Scientist: One target residue catches my eye first: a phenylalanine near the C-terminal end, in a helix, with a lysine right beside it in the sequence. What surrounds it?

Colleague: A tetratricopeptide repeat protein from Candidatus Lokiarchaeota archaeon, possibly just one domain of it. Such repeats are stacked helices that often bind other proteins. The partner is a 71-residue minibinder. Nothing here was measured in a laboratory: every structure and every effect on binding is computed.

Scientist: Then here are both chains.

Target sequence: MTNEIDSLKNILKQNNKDIDIWIKLGYAYIQNLEYIKAIGAYNEALKLNPEDAINWHNLGYVYYEIEAYDKAIIALNEAIKINPKLAISWRELSSIYNDIENFEKAIETSKKALEINDRDECIWTNLGSAYYNTKQYDKAITSLKKALEIVPNLKFTEKVLKLAENAKKAKFGSKF

Starting binder sequence: MRYRGFEVLDVERIGQSPTMYTYVITFRFRGRVYQRTVRFRRQYVEDFEDVVNAFVDYFYRRHLRFLDDYD

Predicted starting complex, target first:
Amino acid sequence: MTNEIDSLKNILKQNNKDIDIWIKLGYAYIQNLEYIKAIGAYNEALKLNPEDAINWHNLGYVYYEIEAYDKAIIALNEAIKINPKLAISWRELSSIYNDIENFEKAIETSKKALEINDRDECIWTNLGSAYYNTKQYDKAITSLKKALEIVPNLKFTEKVLKLAENAKKAKFGSKF
Amino acid sequence: MRYRGFEVLDVERIGQSPTMYTYVITFRFRGRVYQRTVRFRRQYVEDFEDVVNAFVDYFYRRHLRFLDDYD
């Protein structure tokens, strides 16, 4: 782990214009949870090729990990501009919009991601959470059950599903 | 779901807002110990088990899915 990072750094001392080595270094830093250093590596890669949708995505991911939400959104939108069918970037946007409580955009971006890849349980959980937080309980329940069909035993998804089911029951139960 | 080399060691609530609780999570990943500050919506975390489950989901969605998608 540390040896891989040191090896990649040594290669870059000899030739700091090798995009693939910068990308590998960024990934190695992520595996090591060193997100600030990963940002540096991906910025170097993007200086050398600014039209790489995956590297914009990776930069957006790392900005999100350090809670730099505005920078994350900018980077993810650059990734989508270059490749509009990059489902993982739409998914990351939906996660960010849930975290900053923009549930309308969380729903919108989740639906875009699902048009591309409807077998990603994380997208279904993001959509269900946004529906729950906008009190659309039937849609929340449907989405969260879909996530659990893809990957069973997601304890957090199960918690949100239970909350949505209880909220639906309370809504009917409070009727005069 | 179980992830090899990942274990929550400690949970400490360090703050709150009207909608969120802020926690410091101490965890082991691939033999090393880390701390992360995370924020979870209050309605999702009623007890200790909820916080652990929320963090396991956070780490899964954020970190482990990234590594899997990278292939």

That phenylalanine is the target's Phe156. Which binder residues meet it?

Colleague: In the starting model, Tyr44 from a loop, and Ala54 and Asp57 from helix 1. Further along that helix, the binder's Phe66 packs on the target's Tyr27, Ile30, Asn58 and Tyr61.

Scientist: Could you give me your best estimate of whether p.Ala54Pro with p.Phe66Thr, both on helix 1, strengthens, weakens or preserves binding to the target?

Colleague: Weakens it greatly, by this estimate, so the start remains the best design so far. Pro54 still packs on the target's Phe156, but Thr66 only grazes Gln31, where Phe66 had covered Tyr27, Ile30, Asn58 and Tyr61. Proline suits the inside of a helix poorly, which may contribute; the pair can't be separated.

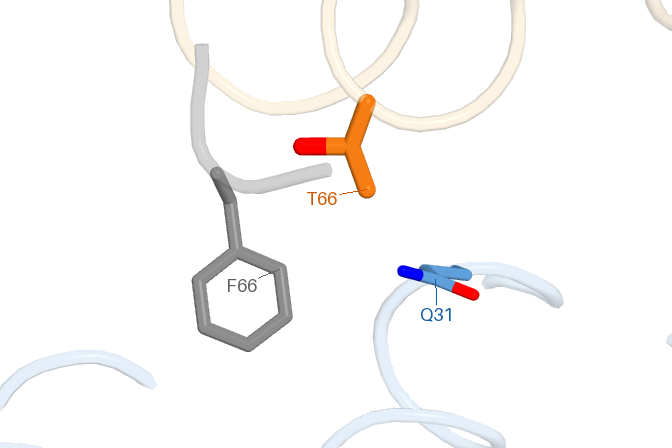
Close-up of p.Phe66Thr, with the old side chain in gray, the new one in orange and the target's Gln31 in blue. The close-ups each come from a single predicted structure, whose polar contacts are dashed; a bond that most other predictions lack is treated as absent in the text.

Scientist: Say we engineered p.Tyr44Phe, in the loop, and p.Arg62Tyr, on helix 1, into the binder. Gain, loss, or no real change in binding?

Colleague: A large predicted loss; neither is kept. Phe44 holds the packing on the target's Tyr132, Phe156, Val160 and Leu163 but drops the hydrogen bond to Asn133. Arg62 had salt bridges to the target's Glu65 and Glu92. Tyr62 packs on Tyr64, Glu92 and Ser95 and hydrogen-bonds to Ser95, but being neutral it probably can't answer those acids.

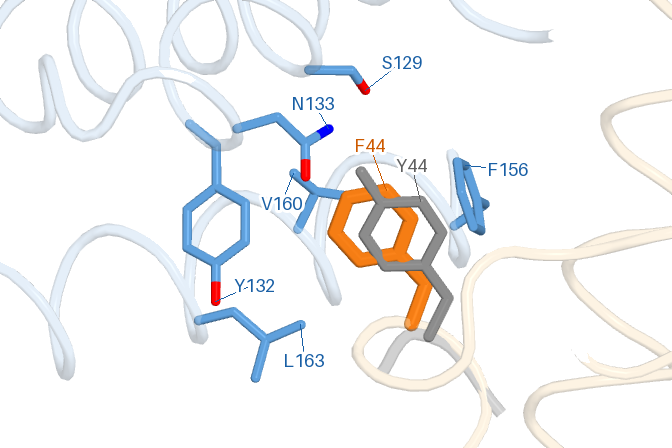
Close-up of p.Tyr44Phe with the target's Ser129, Tyr132, Asn133, Phe156, Val160 and Leu163.

Scientist: Sort p.Arg41Leu, on strand 3, plus p.Arg62Tyr into one of three bins: stronger binder, weaker binder, or no change.

Colleague: Weaker binder, by a wide predicted margin, and the start stands. The model finds no trustworthy placement for this candidate, so its new contacts can't be read. Before the change, Arg41 paired with the target's Glu101 and hydrogen-bonded to Asn133, while Arg62 faced Glu65 and Glu92. Together the substitutions strip positive charge from an acidic surface, a likely cost.

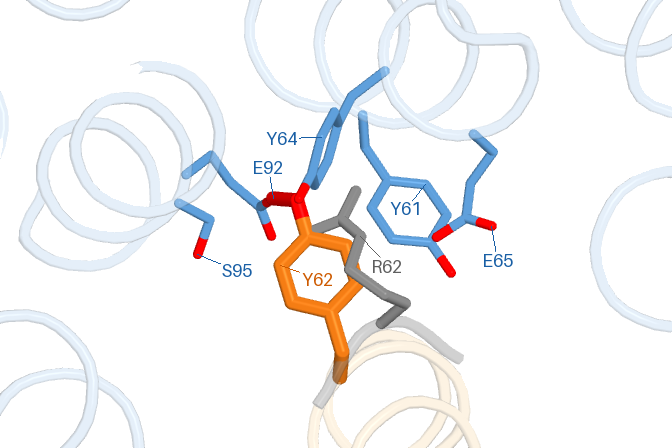
Close-up of p.Arg62Tyr with the target's Tyr61, Tyr64, Glu65, Glu92 and Ser95.

Scientist: If the variant with p.Glu46Met in the loop and p.Arg62Glu and p.Arg65Lys on helix 1 were made, would it lose grip on the target?

Colleague: Yes, its grip would loosen badly, the model expects, and the start is retained. Again the pose is unreliable. Glu46 had a salt bridge to the target's Lys159, and Arg65 had them to Asp120 and Glu121. Lys65 at least keeps its charge. Glu62 reverses it opposite Glu65 and Glu92, so repulsion is a plausible part of the trouble.

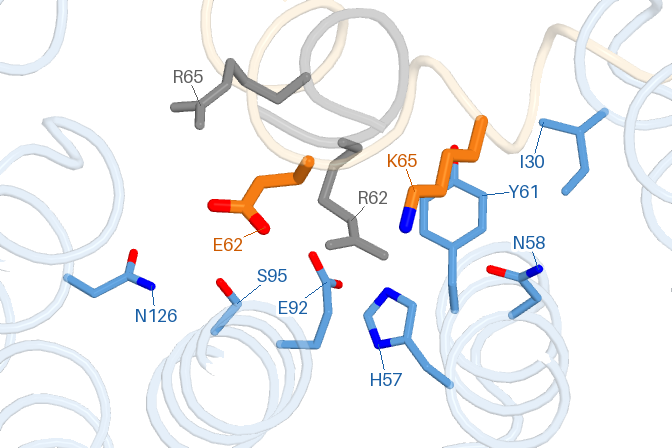
Close-up of p.Arg62Glu and p.Arg65Lys with the target's Ile30, His57, Asn58, Tyr61, Glu92, Ser95 and Asn126.

Scientist: What is your best estimate for p.Asp50Asn with p.Phe66Asp, both on helix 1: does binding strengthen, weaken or hold?

Colleague: It weakens greatly, by this estimate, and the start is still the best design so far. Asp50 had a salt bridge to the target's Lys159, which neutral asparagine can't form. Asp66 would put a charge where Phe66 packed against Tyr27, Ile30 and Tyr61, probably a poor match. With no dependable pose, the shares stay unknown.

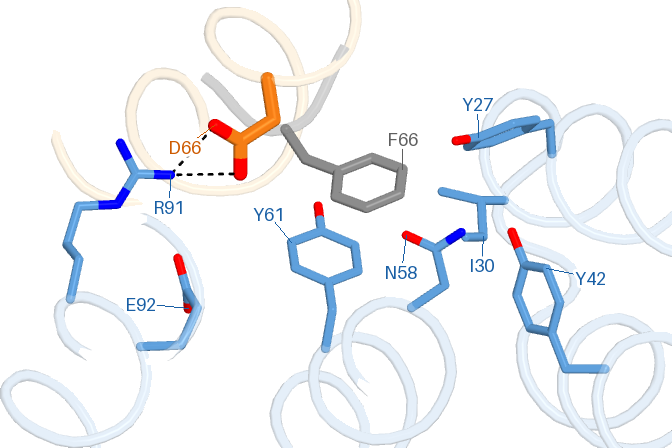
Close-up of p.Phe66Asp with the target's Tyr27, Ile30, Tyr42, Asn58, Tyr61, Arg91 and Glu92.

Scientist: Say we engineered p.Arg32Gln, on strand 3, with p.Arg61Met and p.Phe66Ile, on helix 1. Gain, loss, or no real change?

Colleague: A plain loss, as predicted, so none is adopted. Gln32 loses Arg32's hydrogen bond to the target's Asn32. Met61 keeps Cys122 and adds Leu154. Ile66 reaches only Tyr61; being smaller than phenylalanine, it may cover too little. Asp57 gains hydrogen bonds to the backbone of the target's Lys155 and Phe156, evidently without rescuing the candidate.

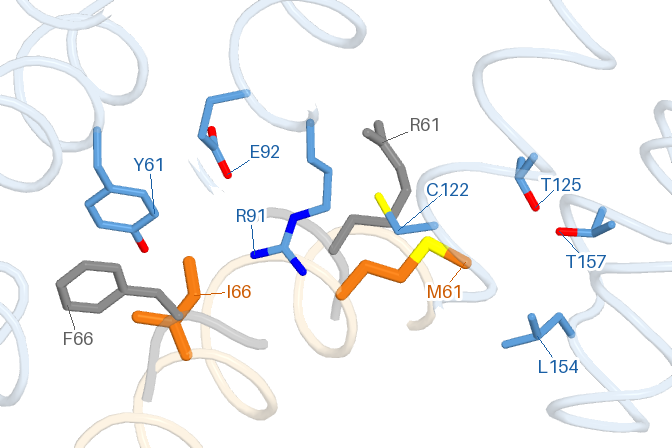
Close-up of p.Phe66Ile and p.Arg61Met with the target's Tyr61, Arg91, Glu92, Cys122, Thr125, Leu154 and Thr157.

Scientist: Sort p.Arg39Lys, on strand 3, with p.Phe66Asn into stronger binder, weaker binder, or no change.

Colleague: No change to speak of, by prediction, and the start is kept. That is surprising: Lys39 loses the salt bridge to the target's Glu67, and Asn66 holds no steady contact at all. Elsewhere, Arg30 gains a hydrogen bond to Gln31, and His63 trades Ile30 for Tyr35. These gains may compensate, but the contacts don't settle it. They do caution against blaming every earlier loss on Phe66.

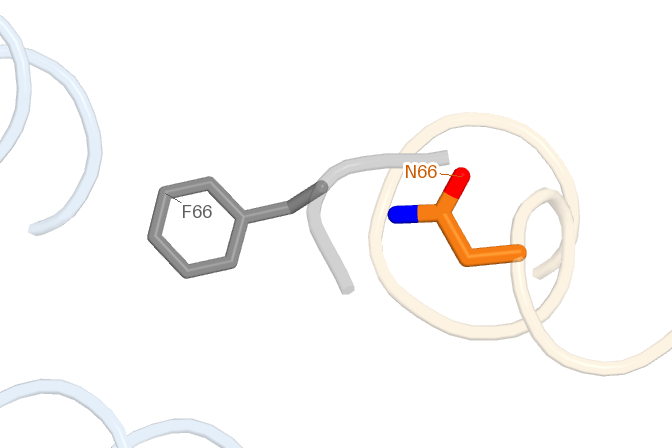
Close-up of p.Phe66Asn, where no target residue is close enough to be drawn.

Scientist: If the variant with p.Arg39Lys and p.Arg41Met, both on strand 3, were made, would it lose grip on the target?

Colleague: No, its predicted grip stays about the same, and the start is kept. Lys39 again loses Glu67. Met41 gives up the salt bridge to the target's Glu101 and the hydrogen bond to Asn133, but packs on Glu101 and Phe103. That nonpolar contact may offset the lost charge.

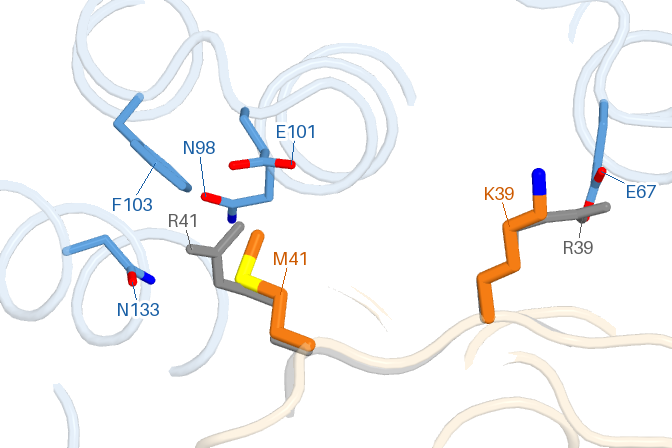
Close-up of p.Arg41Met and p.Arg39Lys with the target's Glu67, Asn98, Glu101, Phe103 and Asn133.

Scientist: What about p.Asp57Glu with p.Leu67Met, on helix 1: by your best estimate, is binding strengthened, weakened or preserved?

Colleague: Strengthened, by this estimate, and both substitutions are carried forward in a new best design so far. Asp57 only packed on the target's Phe156. Glu57 also packs on Leu154 and Thr157, and hydrogen-bonds to Thr157 and to the backbone of Lys155, Phe156 and Thr157, probably because its side chain is longer. Met67 keeps Tyr27 and adds Ile30 and Gln31. The two aren't tested apart.

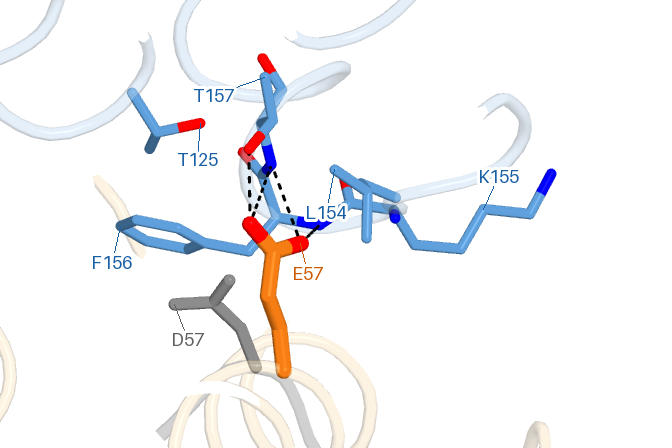
Close-up of p.Asp57Glu with the target's Thr125, Leu154, Lys155, Phe156 and Thr157.

Scientist: Onto that design, say we engineered p.Tyr44Phe with p.Asp69Arg and p.Tyr70Phe, the latter two near the end of helix 1. Gain, loss, or no real change?

Colleague: No real change is predicted, so none of them is carried forward. Asp69 had a salt bridge to the target's Arg91 but sat near Asp120, a like charge. Arg69 instead hydrogen-bonds to Asn58 and packs on Ile88. Phe70 still packs on Tyr27. Phe44 again loses Asn133, which may cancel a benefit elsewhere.

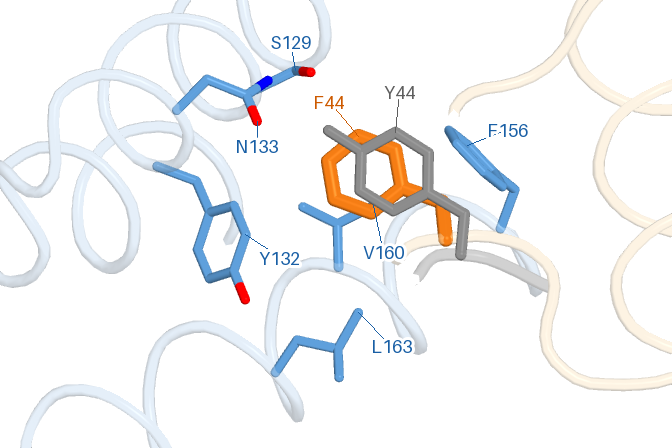
Close-up of p.Tyr44Phe with the target's Ser129, Tyr132, Asn133, Phe156, Val160 and Leu163.

Scientist: Sort p.Gln43Phe with p.Glu46Pro, both in the loop, into stronger, weaker, or no change.

Colleague: Weaker, and far weaker by prediction; the best design so far is untouched. Gln43 packed on the target's Tyr132 and hydrogen-bonded to Asn133, and Glu46 held Lys159. Proline has no charge to offer that lysine, a likely part of the loss. No reliable pose shows what Phe43 does.

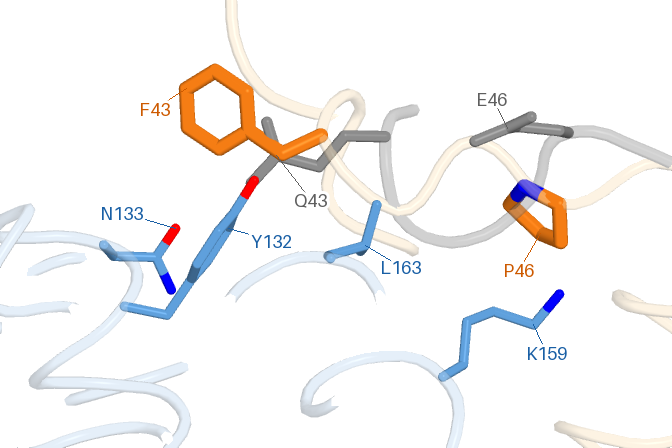
Close-up of p.Gln43Phe and p.Glu46Pro with the target's Tyr132, Asn133, Lys159 and Leu163.

Scientist: If the variant with p.Arg2Ser, near the N-terminus, and p.Glu46Leu were made, would its grip loosen?

Colleague: Yes, plainly, according to the model, so both are dropped. Arg2 had only brushed the target's Asn153 and Leu154, and Ser2 touches nothing steadily. Leu46 still packs on Lys159, but without charge it can't form the salt bridge, which may be what costs it. Tyr60 also loses its contacts with Glu121 and Leu154.

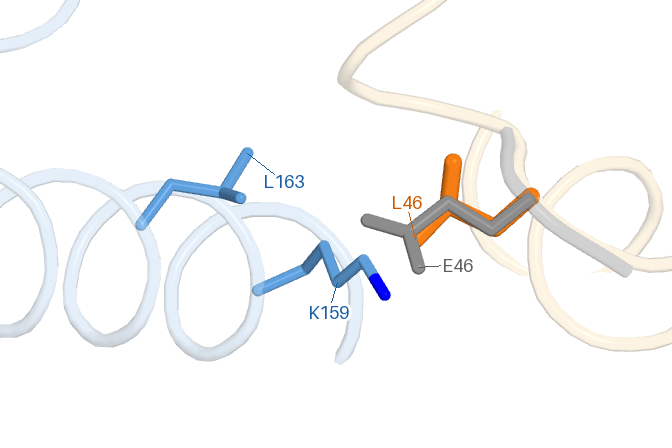
Close-up of p.Glu46Leu with the target's Lys159 and Leu163.

Scientist: Your best estimate for p.Arg41Ala with p.Tyr44Phe: strengthens, weakens or preserves binding?

Colleague: Weakens it plainly, by this estimate, and the best design so far holds. Ala41 is probably too small to replace any of Arg41's contacts with the target's Glu101 and Asn133. Phe44 keeps its packing but loses its own hydrogen bond to Asn133, so that residue is deserted from two sides.

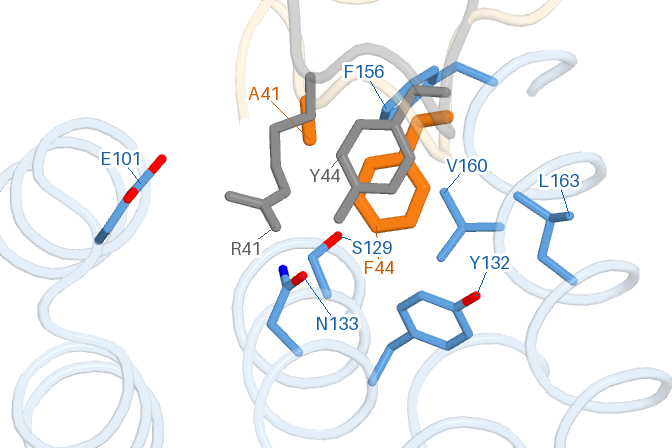
Close-up of p.Tyr44Phe and p.Arg41Ala with the target's Glu101, Ser129, Tyr132, Asn133, Phe156, Val160 and Leu163.

Scientist: Say we engineered p.Gln43Val together with p.Asp69Arg and p.Tyr70Phe. Gain, loss, or no real change?

Colleague: A gain, by prediction, and all three are carried forward into a new best design so far. Val43 merely skims the target's Tyr132, Lys159 and Leu163, losing the hydrogen bond to Asn133. Arg69 again meets Asn58 and Ile88, perhaps helped by no longer placing a negative charge near Asp120. Phe70 keeps Tyr27. The same helix pair came out level beside p.Tyr44Phe, so the loop substitution that accompanies it seems to matter.

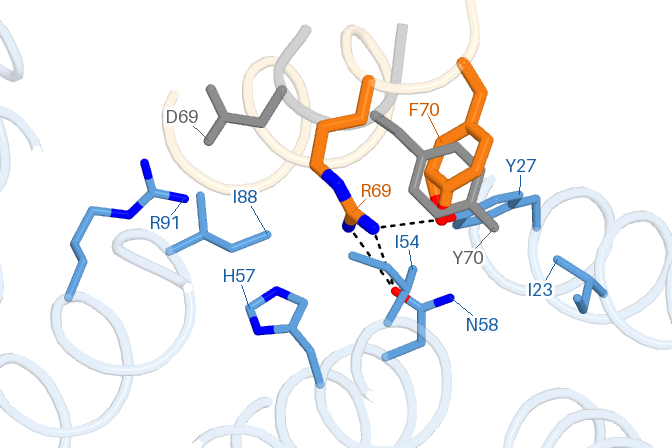
Close-up of p.Asp69Arg and p.Tyr70Phe with the target's Ile23, Tyr27, Ile54, His57, Asn58, Ile88 and Arg91.

Scientist: Sort p.Val24Arg, on strand 2, with p.Tyr44Phe and p.His63Met, on helix 1, into stronger, weaker, or no change.

Colleague: Weaker, plainly, by prediction, so none is kept. Neither Val24 nor Arg24 makes steady contact. Phe44 adds packing on the target's Ser129 but loses Asn133. His63 packed on Ile30, whereas Met63 only skims Ile30, Leu33, Tyr35 and Tyr61. The lost polar contact at Asn133 may contribute, though the three can't be separated.

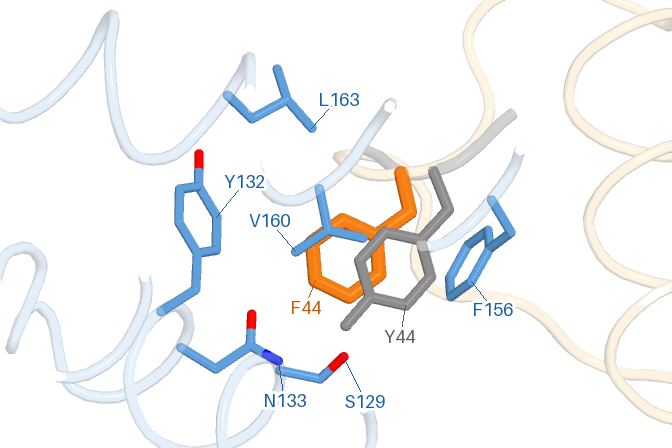
Close-up of p.Tyr44Phe with the target's Ser129, Tyr132, Asn133, Phe156, Val160 and Leu163.

Scientist: So where does that leave us?

Colleague: With the start plus p.Gln43Val, p.Asp57Glu, p.Leu67Met, p.Asp69Arg and p.Tyr70Phe. It is the best overall, predicted to be far better than the start.

Final binder sequence: MRYRGFEVLDVERIGQSPTMYTYVITFRFRGRVYQRTVRFRRVYVEDFEDVVNAFVEYFYRRHLRFMDRFD

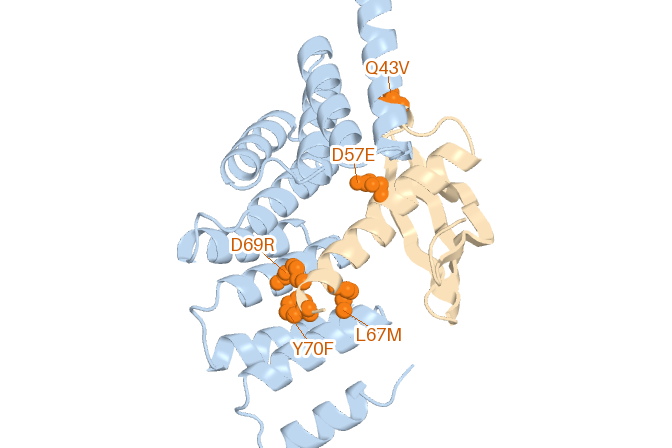
The whole final complex, with the target in pale blue, the binder in pale orange and the side chains that differ from the start as orange spheres.

Scientist: What does this target want from a binder?

Colleague: The predictions favor matching its charges first. Arginine at binder position 62 faces the target's Glu65 and Glu92, and every candidate that replaced it fell far behind, though always alongside other substitutions. Acids at 46 and 50 suit Lys159; no candidate that changed either did well.

Scientist: And around Phe156?

Colleague: Tyrosine at 44 combines aromatic packing with a hydrogen bond to Asn133; phenylalanine there never came with a gain. Glutamate at 57 reaches the backbone around Phe156. At 41, arginine is favored, methionine looks tolerable, and alanine and leucine appeared only in weaker candidates.

Scientist: The far end of helix 1?

Colleague: Methionine at 67 and phenylalanine at 70 suit the nonpolar patch around Tyr27, and arginine at 69 suits Asn58 and Ile88, though each arrived in company. Position 66 is less certain: phenylalanine packs well there, yet asparagine came out level, while threonine, isoleucine and aspartate sat in weaker candidates.

Scientist: What should be avoided?

Colleague: Negative charge facing Glu65 and Glu92, loss of the acids facing Lys159, and, more tentatively, proline at 46 or 54. Whether any of these designs truly binds remains unknown.